User: The target is an SDR family oxidoreductase from Streptomyces.

Target sequence: MRRLDGKVALVSGTAGDHGRAVALRFAAEGALVVGGDLLHEEAVETQRLIAREGGIALTAGPLGVTDEGSLHRWVEDAVDAFGGIDIVYANTGAVRFGSVDGRPDCGFALRAEQKSVWLTAHAAWSHLVRSRGCILTDSWRRGVIELTWHIAVEGAPHGIRANSVGPGVLDAAVYLASDEASHISGTHLVVDGGRSAVTPGAAH

Starting nanobody: QLQLVESGGGLVQAGGSMRLSCAASRNVAFDRMGWHRQAPGKQRELVAKINLRGTKYADSVKGRFTISRDNTKNTVYLQMNSLKVEDTAVYYCAALDISLNLEYWGQGTQVTVSS

The two are predicted to dock like this:
Amino acid sequence: MRRLDGKVALVSGTAGDHGRAVALRFAAEGALVVGGDLLHEEAVETQRLIAREGGIALTAGPLGVTDEGSLHRWVEDAVDAFGGIDIVYANTGAVRFGSVDGRPDCGFALRAEQKSVWLTAHAAWSHLVRSRGCILTDSWRRGVIELTWHIAVEGAPHGIRANSVGPGVLDAAVYLASDEASHISGTHLVVDGGRSAVTPGAAH
Amino acid sequence: QLQLVESGGGLVQAGGSMRLSCAASRNVAFDRMGWHRQAPGKQRELVAKINLRGTKYADSVKGRFTISRDNTKNTVYLQMNSLKVEDTAVYYCAALDISLNLEYWGQGTQVTVSS
Repeated sequence: MRRLDGKVALVSGTAGDHGRAVALRFAAEGALVVGGDLLHEEAVETQRLIAREGGIALTAGPLGVTDEGSLHRWVEDAVDAFGGIDIVYANTGAVRFGSVDGRPDCGFALRAEQKSVWLTAHAAWSHLVRSRGCILTDSWRRGVIELTWHIAVEGAPHGIRANSVGPGVLDAAVYLASDEASHISGTHLVVDGGRSAVTPGAAH
Repeated sequence: QLQLVESGGGLVQAGGSMRLSCAASRNVAFDRMGWHRQAPGKQRELVAKINLRGTKYADSVKGRFTISRDNTKNTVYLQMNSLKVEDTAVYYCAALDISLNLEYWGQGTQVTVSS
């Protein structure tokens, strides 16, 4: 089944196991994948794996998801190659927290995952407006989930959907990225077989 | 290795039309393809490009030139109408090989527009 046929999907963090799995699955569903990671050689390996299965992918250069210039270049490479952007999968990466004796406004600075999501959405925004596309984030962290909701609110007048999903939930990511989810925005989809529902203290 | 071979160039009078062809050695349906030109003493400049969703043109050729492709023949075309003397140049086909992230170039074809 090719649920993402012809969609241009930007997937960050494609050198890692999760980002690779998302990229491979999106390509198997017919997406044209644009990958990237600071570990460029491993991200290129993901592109090769996609090509081996008959998929189409581009990994143009190293991607730093907390570097606005790097993200801008990544988006421009995707648009040059494929003409637009429909799906952004903002794979949150682990980034070292700053020092506790650091800056007074460190909330955003200490949450590199939120920074990466914000900057990625910002870089792709005008293209998502044109495509009426979507953004997916993959985090269990409340801060990323809440940021995704804010992006959904800002995107709603433009037909942009934004949703979060737990890491490693490929079927849910495909569904939320697909046109079948055209009326779904601002949600956090938990797919864990009910574990969080039966565990005391589970938040979502 | 992707090979690109241009053809269709030659001499044409101003106001005339000409179609350039670029034959690729493999399927290029998903690659970004383009035409560039280099006039004597000038730098090479983009003329037109085509990807899966659309085309882009240099301002100097908008409305006169059309890029298109036939994926069954692995061929990209540049239809040039209302030719001007300043369109005289060597025209090069270019391809961004998506899978390798490498740009390939043809050897070029001369277009000469006489007044």

Every structure and binding effect here is a computer prediction, not a measurement.

The first round is Arg53Thr, in the binder's CDR2. What happens?

Reply: Arg53 forms a salt bridge with target Asp86, hydrogen-bonds to the Gly6 backbone and rests against Gly83. The edit is predicted to be very harmful, so the start remains the working design. No reliable complex emerges, probably because threonine is too short to reach these target loops and has no charge to pair with the aspartate.

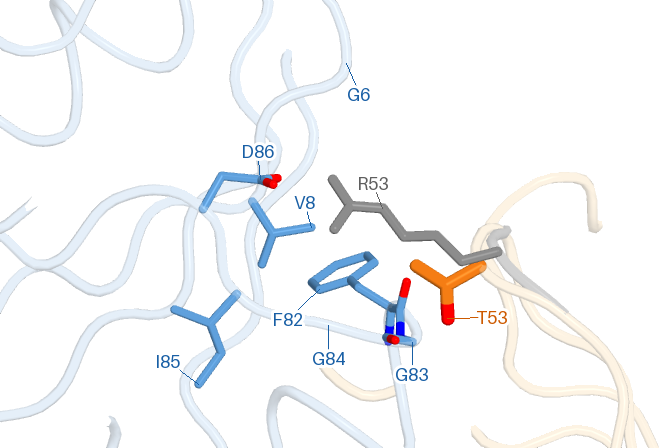
Arg53Thr is laid onto the earlier pose, with the old side chain gray, the new one orange, and target residues including Gly6, Gly83 and Asp86 blue. Dashes in these pictures mark polar contacts in a single prediction; the text goes by what most predictions agree on, which may be fewer bonds.

User: What about Leu52Pro, next door?

Reply: Leu52 sits against the target's hydrophobic Leu32 and Phe82. The calculation strongly disfavors proline, and leucine stays. The variant cannot be placed with confidence. Proline likely covers less of that patch, and its ring may distort the CDR2 backbone.

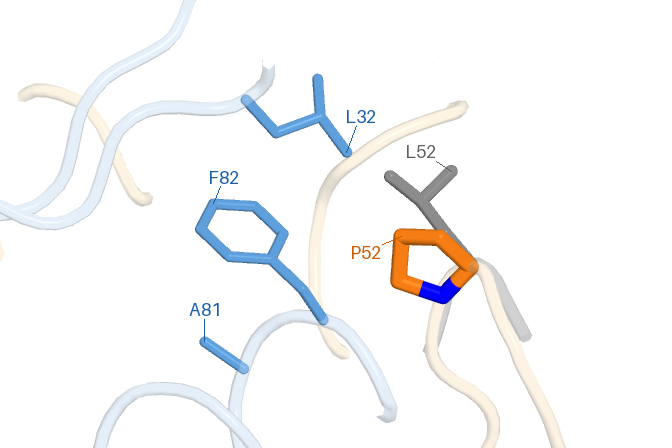
Leu52Pro is shown with target Leu32, Ala81 and Phe82.

User: How does Phe30Ser in CDR1 fare?

Reply: Phe30 leans on Ile56, in a target strand. The edit is predicted to be harmless, but it brings no gain and is not kept. Serine only grazes Ile56, while binder Arg53 picks up contact with target Phe82 and loses its bond to Gly6. The aromatic ring seems dispensable in this design.

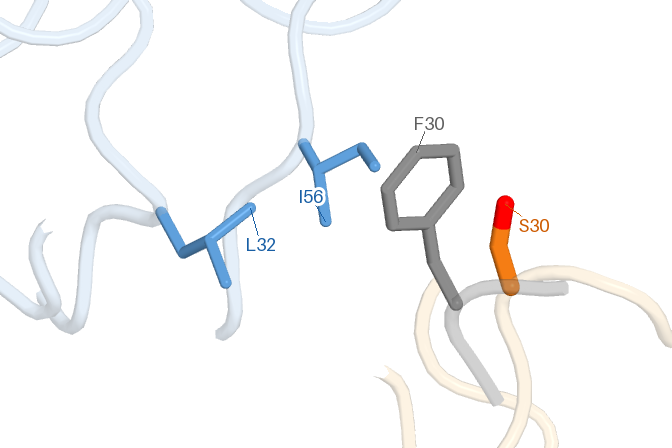
Phe30Ser appears beside target Leu32 and Ile56.

User: And Arg32Ala, in the same loop?

Reply: Arg32 lies against Asp80, on a target helix, and forms a salt bridge with it. The predicted effect is strongly negative, and the edit is dropped. There is no dependable pose to inspect, but alanine can supply neither the charge nor the reach that this aspartate appears to need.

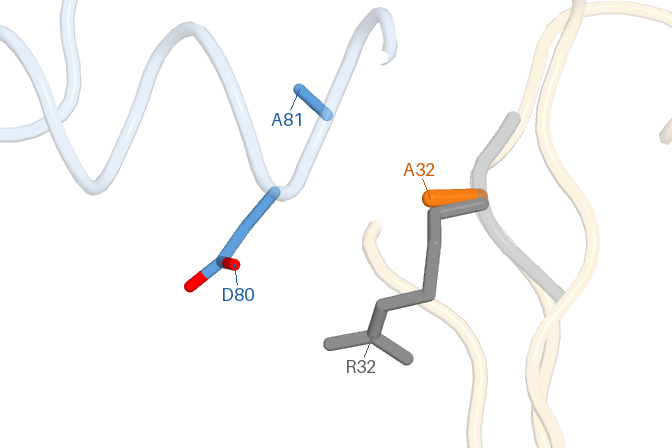
Arg32Ala is shown with target Asp80 and Ala81.

User: The next round combines Asn51Tyr, Arg53Ser and Ser99Arg. What is the result?

Reply: Asn51 hydrogen-bonds to the backbone of target Asp80 and touches Ala81 and Phe82. Arg53 engages target Gly6, Gly83 and Asp86, and the backbone of Ser99 bonds to target Gln47. The set is heavily disfavored by the calculation and discarded. No convincing binding arrangement is found. Losing Arg53 might be enough to explain that, though the three edits cannot be separated here.

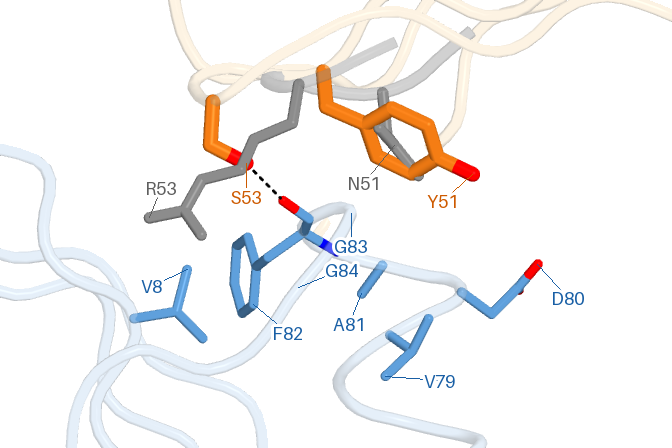
Asn51Tyr and Arg53Ser are drawn near target Asp80, Ala81, Phe82 and Gly83.

User: What does Arg53Met do on its own?

Reply: It replaces the same arginine that links target Gly6, Gly83 and Asp86. Methionine is predicted to be very harmful, so arginine stays. The binder's placement becomes uncertain. Since methionine is long and flexible but neutral, length alone seems insufficient, and the charged, hydrogen-bonding tip probably matters.

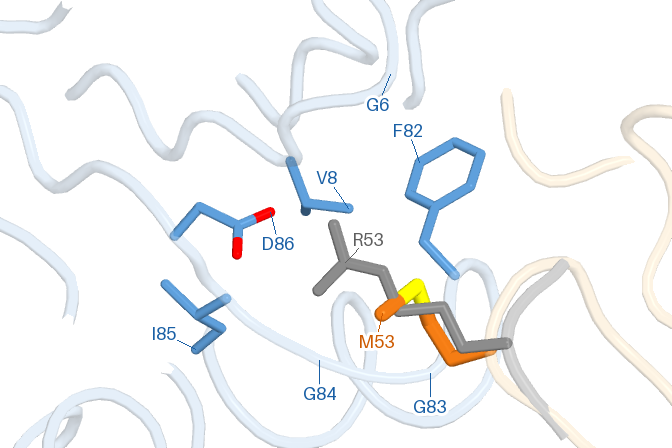
Arg53Met is overlaid on the earlier pose beside target Gly6, Gly83 and Asp86.

User: How about Arg53Tyr with Leu100Ile and Asn101Tyr?

Reply: Arg53 still holds its salt bridge to target Asp86. In CDR3, Leu100 has no lasting target contact, while Asn101 touches target Leu58 and Ala60 and bonds to the latter's backbone. The predicted effect is large and negative, and none of the edits is kept. The complex is not confidently modelled. That matches every other replacement of Arg53, although the CDR3 edits may contribute.

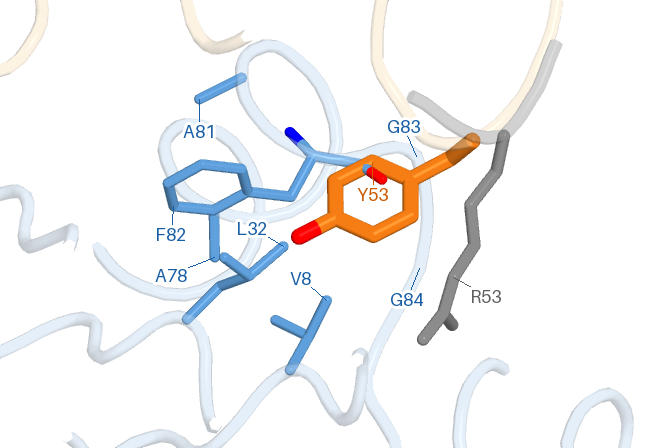
Arg53Tyr is laid onto the earlier pose near target Val8, Phe82 and Gly83.

User: What happens with Leu52Ile?

Reply: Leu52 contacts target Leu32 and Phe82. Isoleucine is predicted to be helpful and enters the working design. It touches the same two residues, so the contacts do not explain the gain. Its branch nearer the backbone may suit the patch or steady the loop.

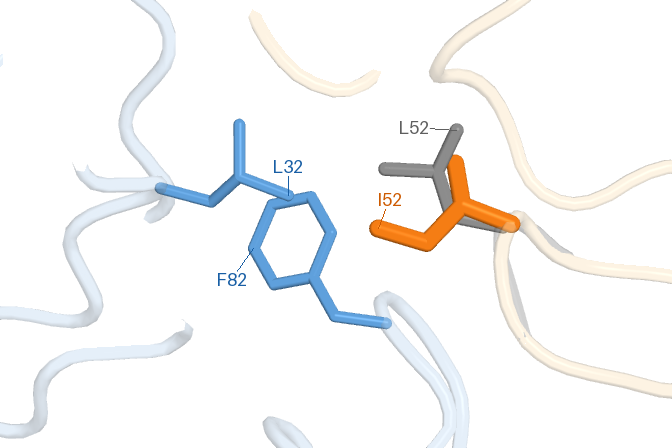
Leu52Ile is shown against target Leu32 and Phe82.

User: On that design, what do Phe30Leu, Ile52Val and Ile98Trp do together?

Reply: Phe30 touches target Ile56, and Ile52 touches target Leu32 and Phe82. Ile98, in CDR3, meets target Ala81 and Phe82 and bonds through its backbone to Gln47. The calculation strongly disfavors the combination, leaving the working design unchanged. No trustworthy pose results. Tryptophan may be too bulky or valine too small, but no single edit can be blamed.

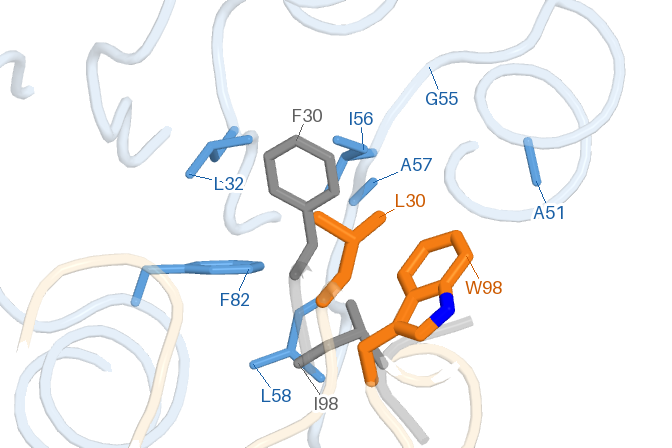
Ile98Trp and Phe30Leu appear with target Leu32, Ile56, Leu58 and Phe82.

User: And Ile98Phe alone?

Reply: Ile98 has those same contacts with target Gln47, Ala81 and Phe82. The edit is predicted to be very harmful and is set aside. The model gives no confident placement, perhaps because CDR3, as it stands, cannot readily accommodate a rigid ring.

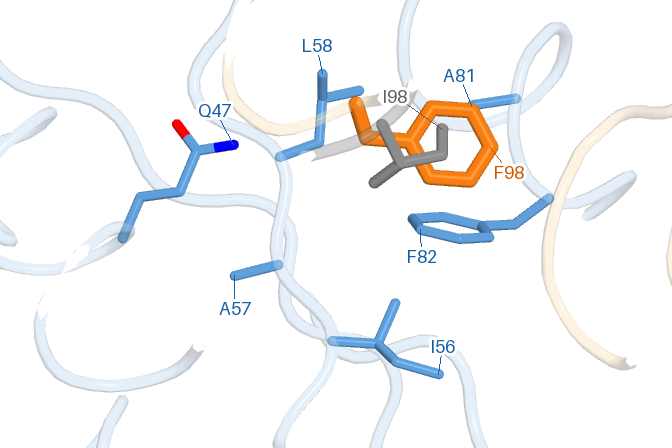
Ile98Phe is drawn with target Gln47, Leu58, Ala81 and Phe82.

User: What about Leu102Ala, further along CDR3?

Reply: Leu102 makes no consistent contact with the target. The predicted effect is positive, and alanine is carried forward. It has no steady contact either, but its neighbors change partners. Binder Asn101 now hydrogen-bonds to target Gln47 and the Thr59 backbone, giving up its Leu58 contact and its bond to Ala60. Binder Ser99 loses its bond to Gln47. The benefit may therefore be indirect, with a smaller side chain letting the loop settle differently.

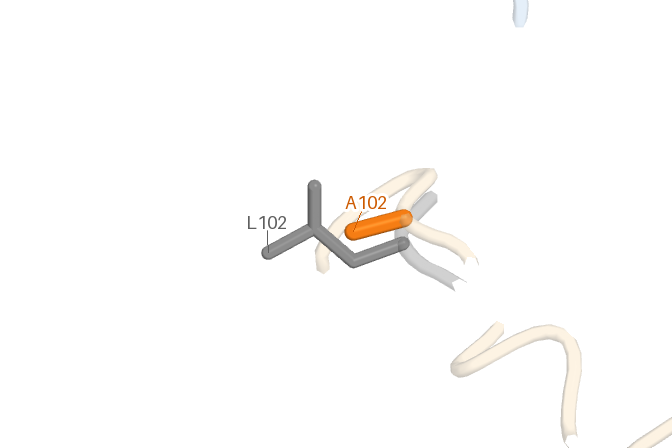
Leu102Ala is shown with no target residue close enough to draw.

User: With Ala102 in place, how does Ile98Phe fare?

Reply: Ile98 now rests on target Leu58 and Phe82, with its backbone bonded to Gln47. Phenylalanine is again strongly disfavored by the calculation, so isoleucine stays. This time there is a pose, in which Phe98 keeps those contacts and adds target Ala81. The contacts do not account for the loss, though strain in the surrounding loop is possible.

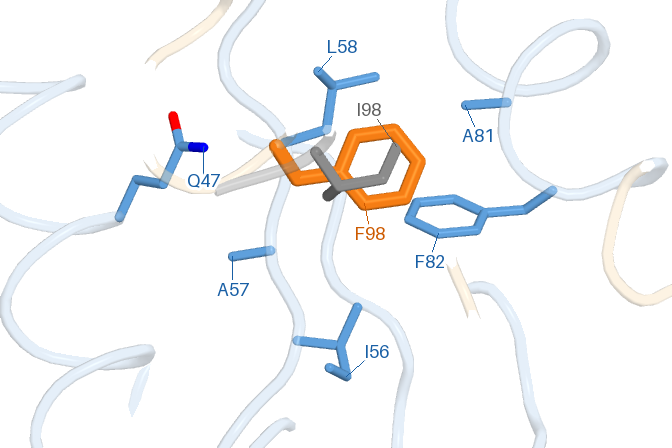
Ile98Phe appears among target Gln47, Ile56, Leu58, Ala81 and Phe82.

User: What does Arg32Phe do?

Reply: Arg32 pairs with target Asp80. The predicted effect is sharply negative, and arginine is retained. The variant has no reliable docking geometry. With both small alanine and large phenylalanine faring poorly, the likely requirement is positive charge rather than bulk.

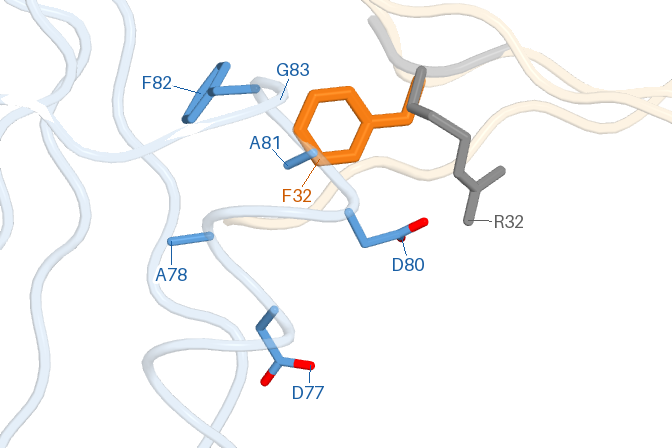
Arg32Phe is overlaid on the earlier pose near target Asp77, Asp80 and Ala81.

User: And Ile52Trp?

Reply: Ile52 covers target Leu32 and Phe82. Tryptophan is predicted to be very harmful and is not adopted. It keeps both contacts, touches target Gly6 and bonds to its backbone. Binder Arg53 gains a backbone-to-backbone bond with target Phe82, while binder Asn101 trades its bonds to target Gln47 and Thr59 for its earlier Leu58 and Ala60 contacts. These contacts do not clearly explain the loss, but changes as far away as CDR3 suggest that the large ring shifts how the binder sits.

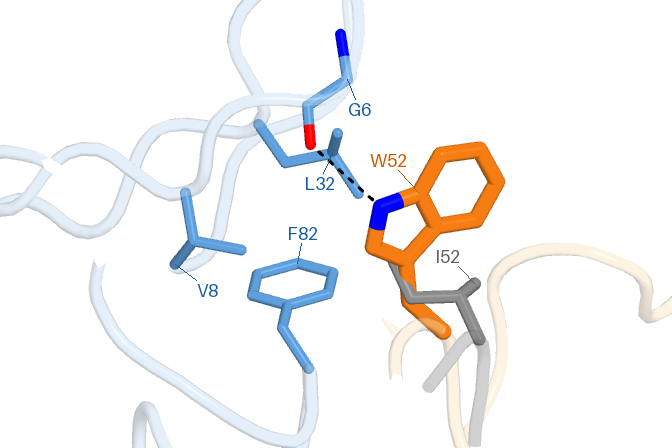
Ile52Trp is shown with target Gly6, Val8, Leu32 and Phe82.

User: How does Asn51Leu turn out?

Reply: Asn51 bonds to the backbone of target Asp80 and nestles against Ala81 and Phe82. The calculation disfavors leucine by a wide margin, so asparagine remains. No credible complex is obtained. Leucine is similar in size but has no polar group, which points to the lost hydrogen bond at the end of the target helix as the likely cause.

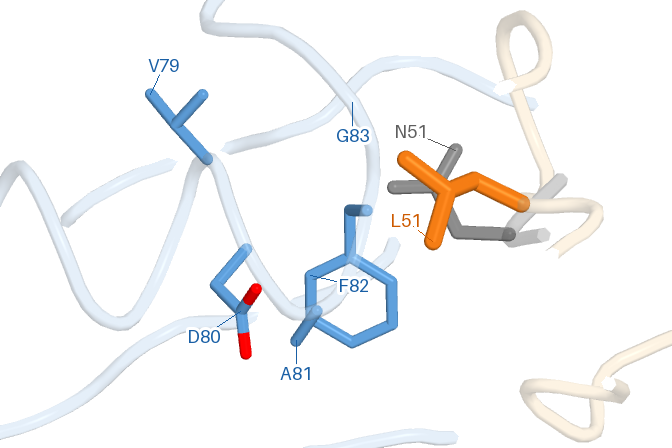
Asn51Leu is drawn beside target Val79, Asp80, Ala81 and Phe82.

User: What about Glu103Asp?

Reply: Glu103, in CDR3, has no persistent target contact. The edit is favored by the calculation and joins the working design. Aspartate keeps the charge on a shorter side chain and also lacks a steady partner on the target, so the contacts leave this gain unexplained.

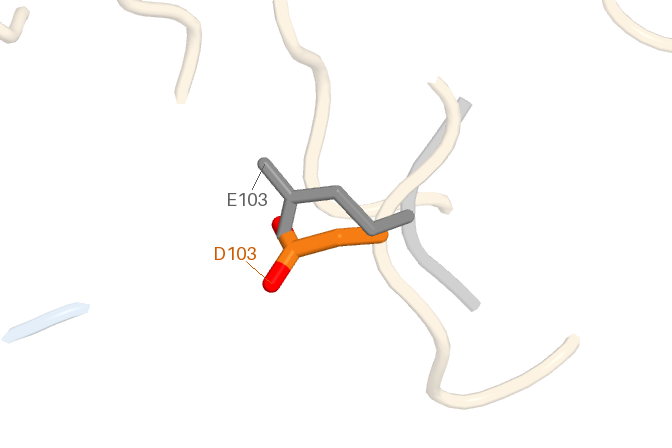
Glu103Asp appears with no target residue near enough to draw.

User: What happens when Asp31Asn, Ile98Phe and Asn101Gly come together?

Reply: Asp31, in CDR1, has no stable target contact. Ile98 touches target Phe82 and bonds through its backbone to Gln47. Asn101 bonds to target Gln47 and the Thr59 backbone, and lies against Thr59 and Ala60. The combination is predicted to be very helpful, and all three edits are kept.

Phe98 retains the backbone bond and spans target Ile56, Leu58 and Phe82. Gly101 only brushes target Leu58, Thr59 and Ala60, and Asn31 has no steady contact. Binder Leu96 gains contact with target Leu58, while binder Ile52 loses target Leu32. Glycine may give CDR3 the freedom to seat the ring on this hydrophobic surface, and removing the charge of Asp31 may suit an acidic site. Neither idea is tested separately, and Asp103 is also new since the earlier Ile98Phe rounds.

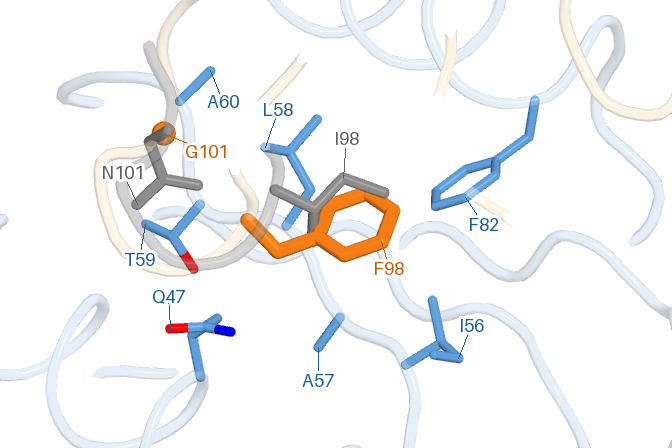
Ile98Phe and Asn101Gly are shown with target Gln47, Ile56, Leu58, Thr59, Ala60 and Phe82.

User: Which design is best overall?

Reply: It is the one carrying Asp31Asn, Leu52Ile, Ile98Phe, Asn101Gly, Leu102Ala and Glu103Asp. The calculation strongly favors it over the start and models its interface with confidence.

Final sequence: QLQLVESGGGLVQAGGSMRLSCAASRNVAFNRMGWHRQAPGKQRELVAKINIRGTKYADSVKGRFTISRDNTKNTVYLQMNSLKVEDTAVYYCAALDFSLGADYWGQGTQVTVSS

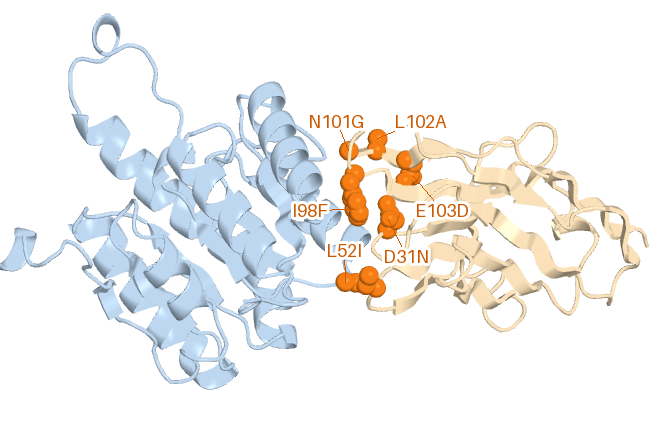
The whole final complex shows the target in pale blue and the binder in pale orange, with side chains that differ from the start as orange spheres.

User: What does this target want from a binder?

Reply: The predictions favor polar anchors beside a closely fitted hydrophobic patch. Binder Arg53 pairs with target Asp86, and binder Arg32 with target Asp80. Binder Lys49 also pairs with Asp80, though no edit tests it. Binder Asn51 supplies a small amide that bonds to the target backbone at Val79 and Asp80. Every variant that replaces Arg32, Asn51 or Arg53 is strongly disfavored.

Against target Phe82, the predictions prefer a medium, branched hydrophobe, isoleucine, at binder position 52, and argue against proline or tryptophan. Binder Leu96 and Phe98 cover the surface around target Leu58, while binder position 30 appears more forgiving. Phenylalanine at 98 is disfavored as a lone edit, so it is best kept with its companions, Asn31 and Gly101. The shorter Ala102 and Asp103 are also favored in CDR3, even though neither steadily touches the target.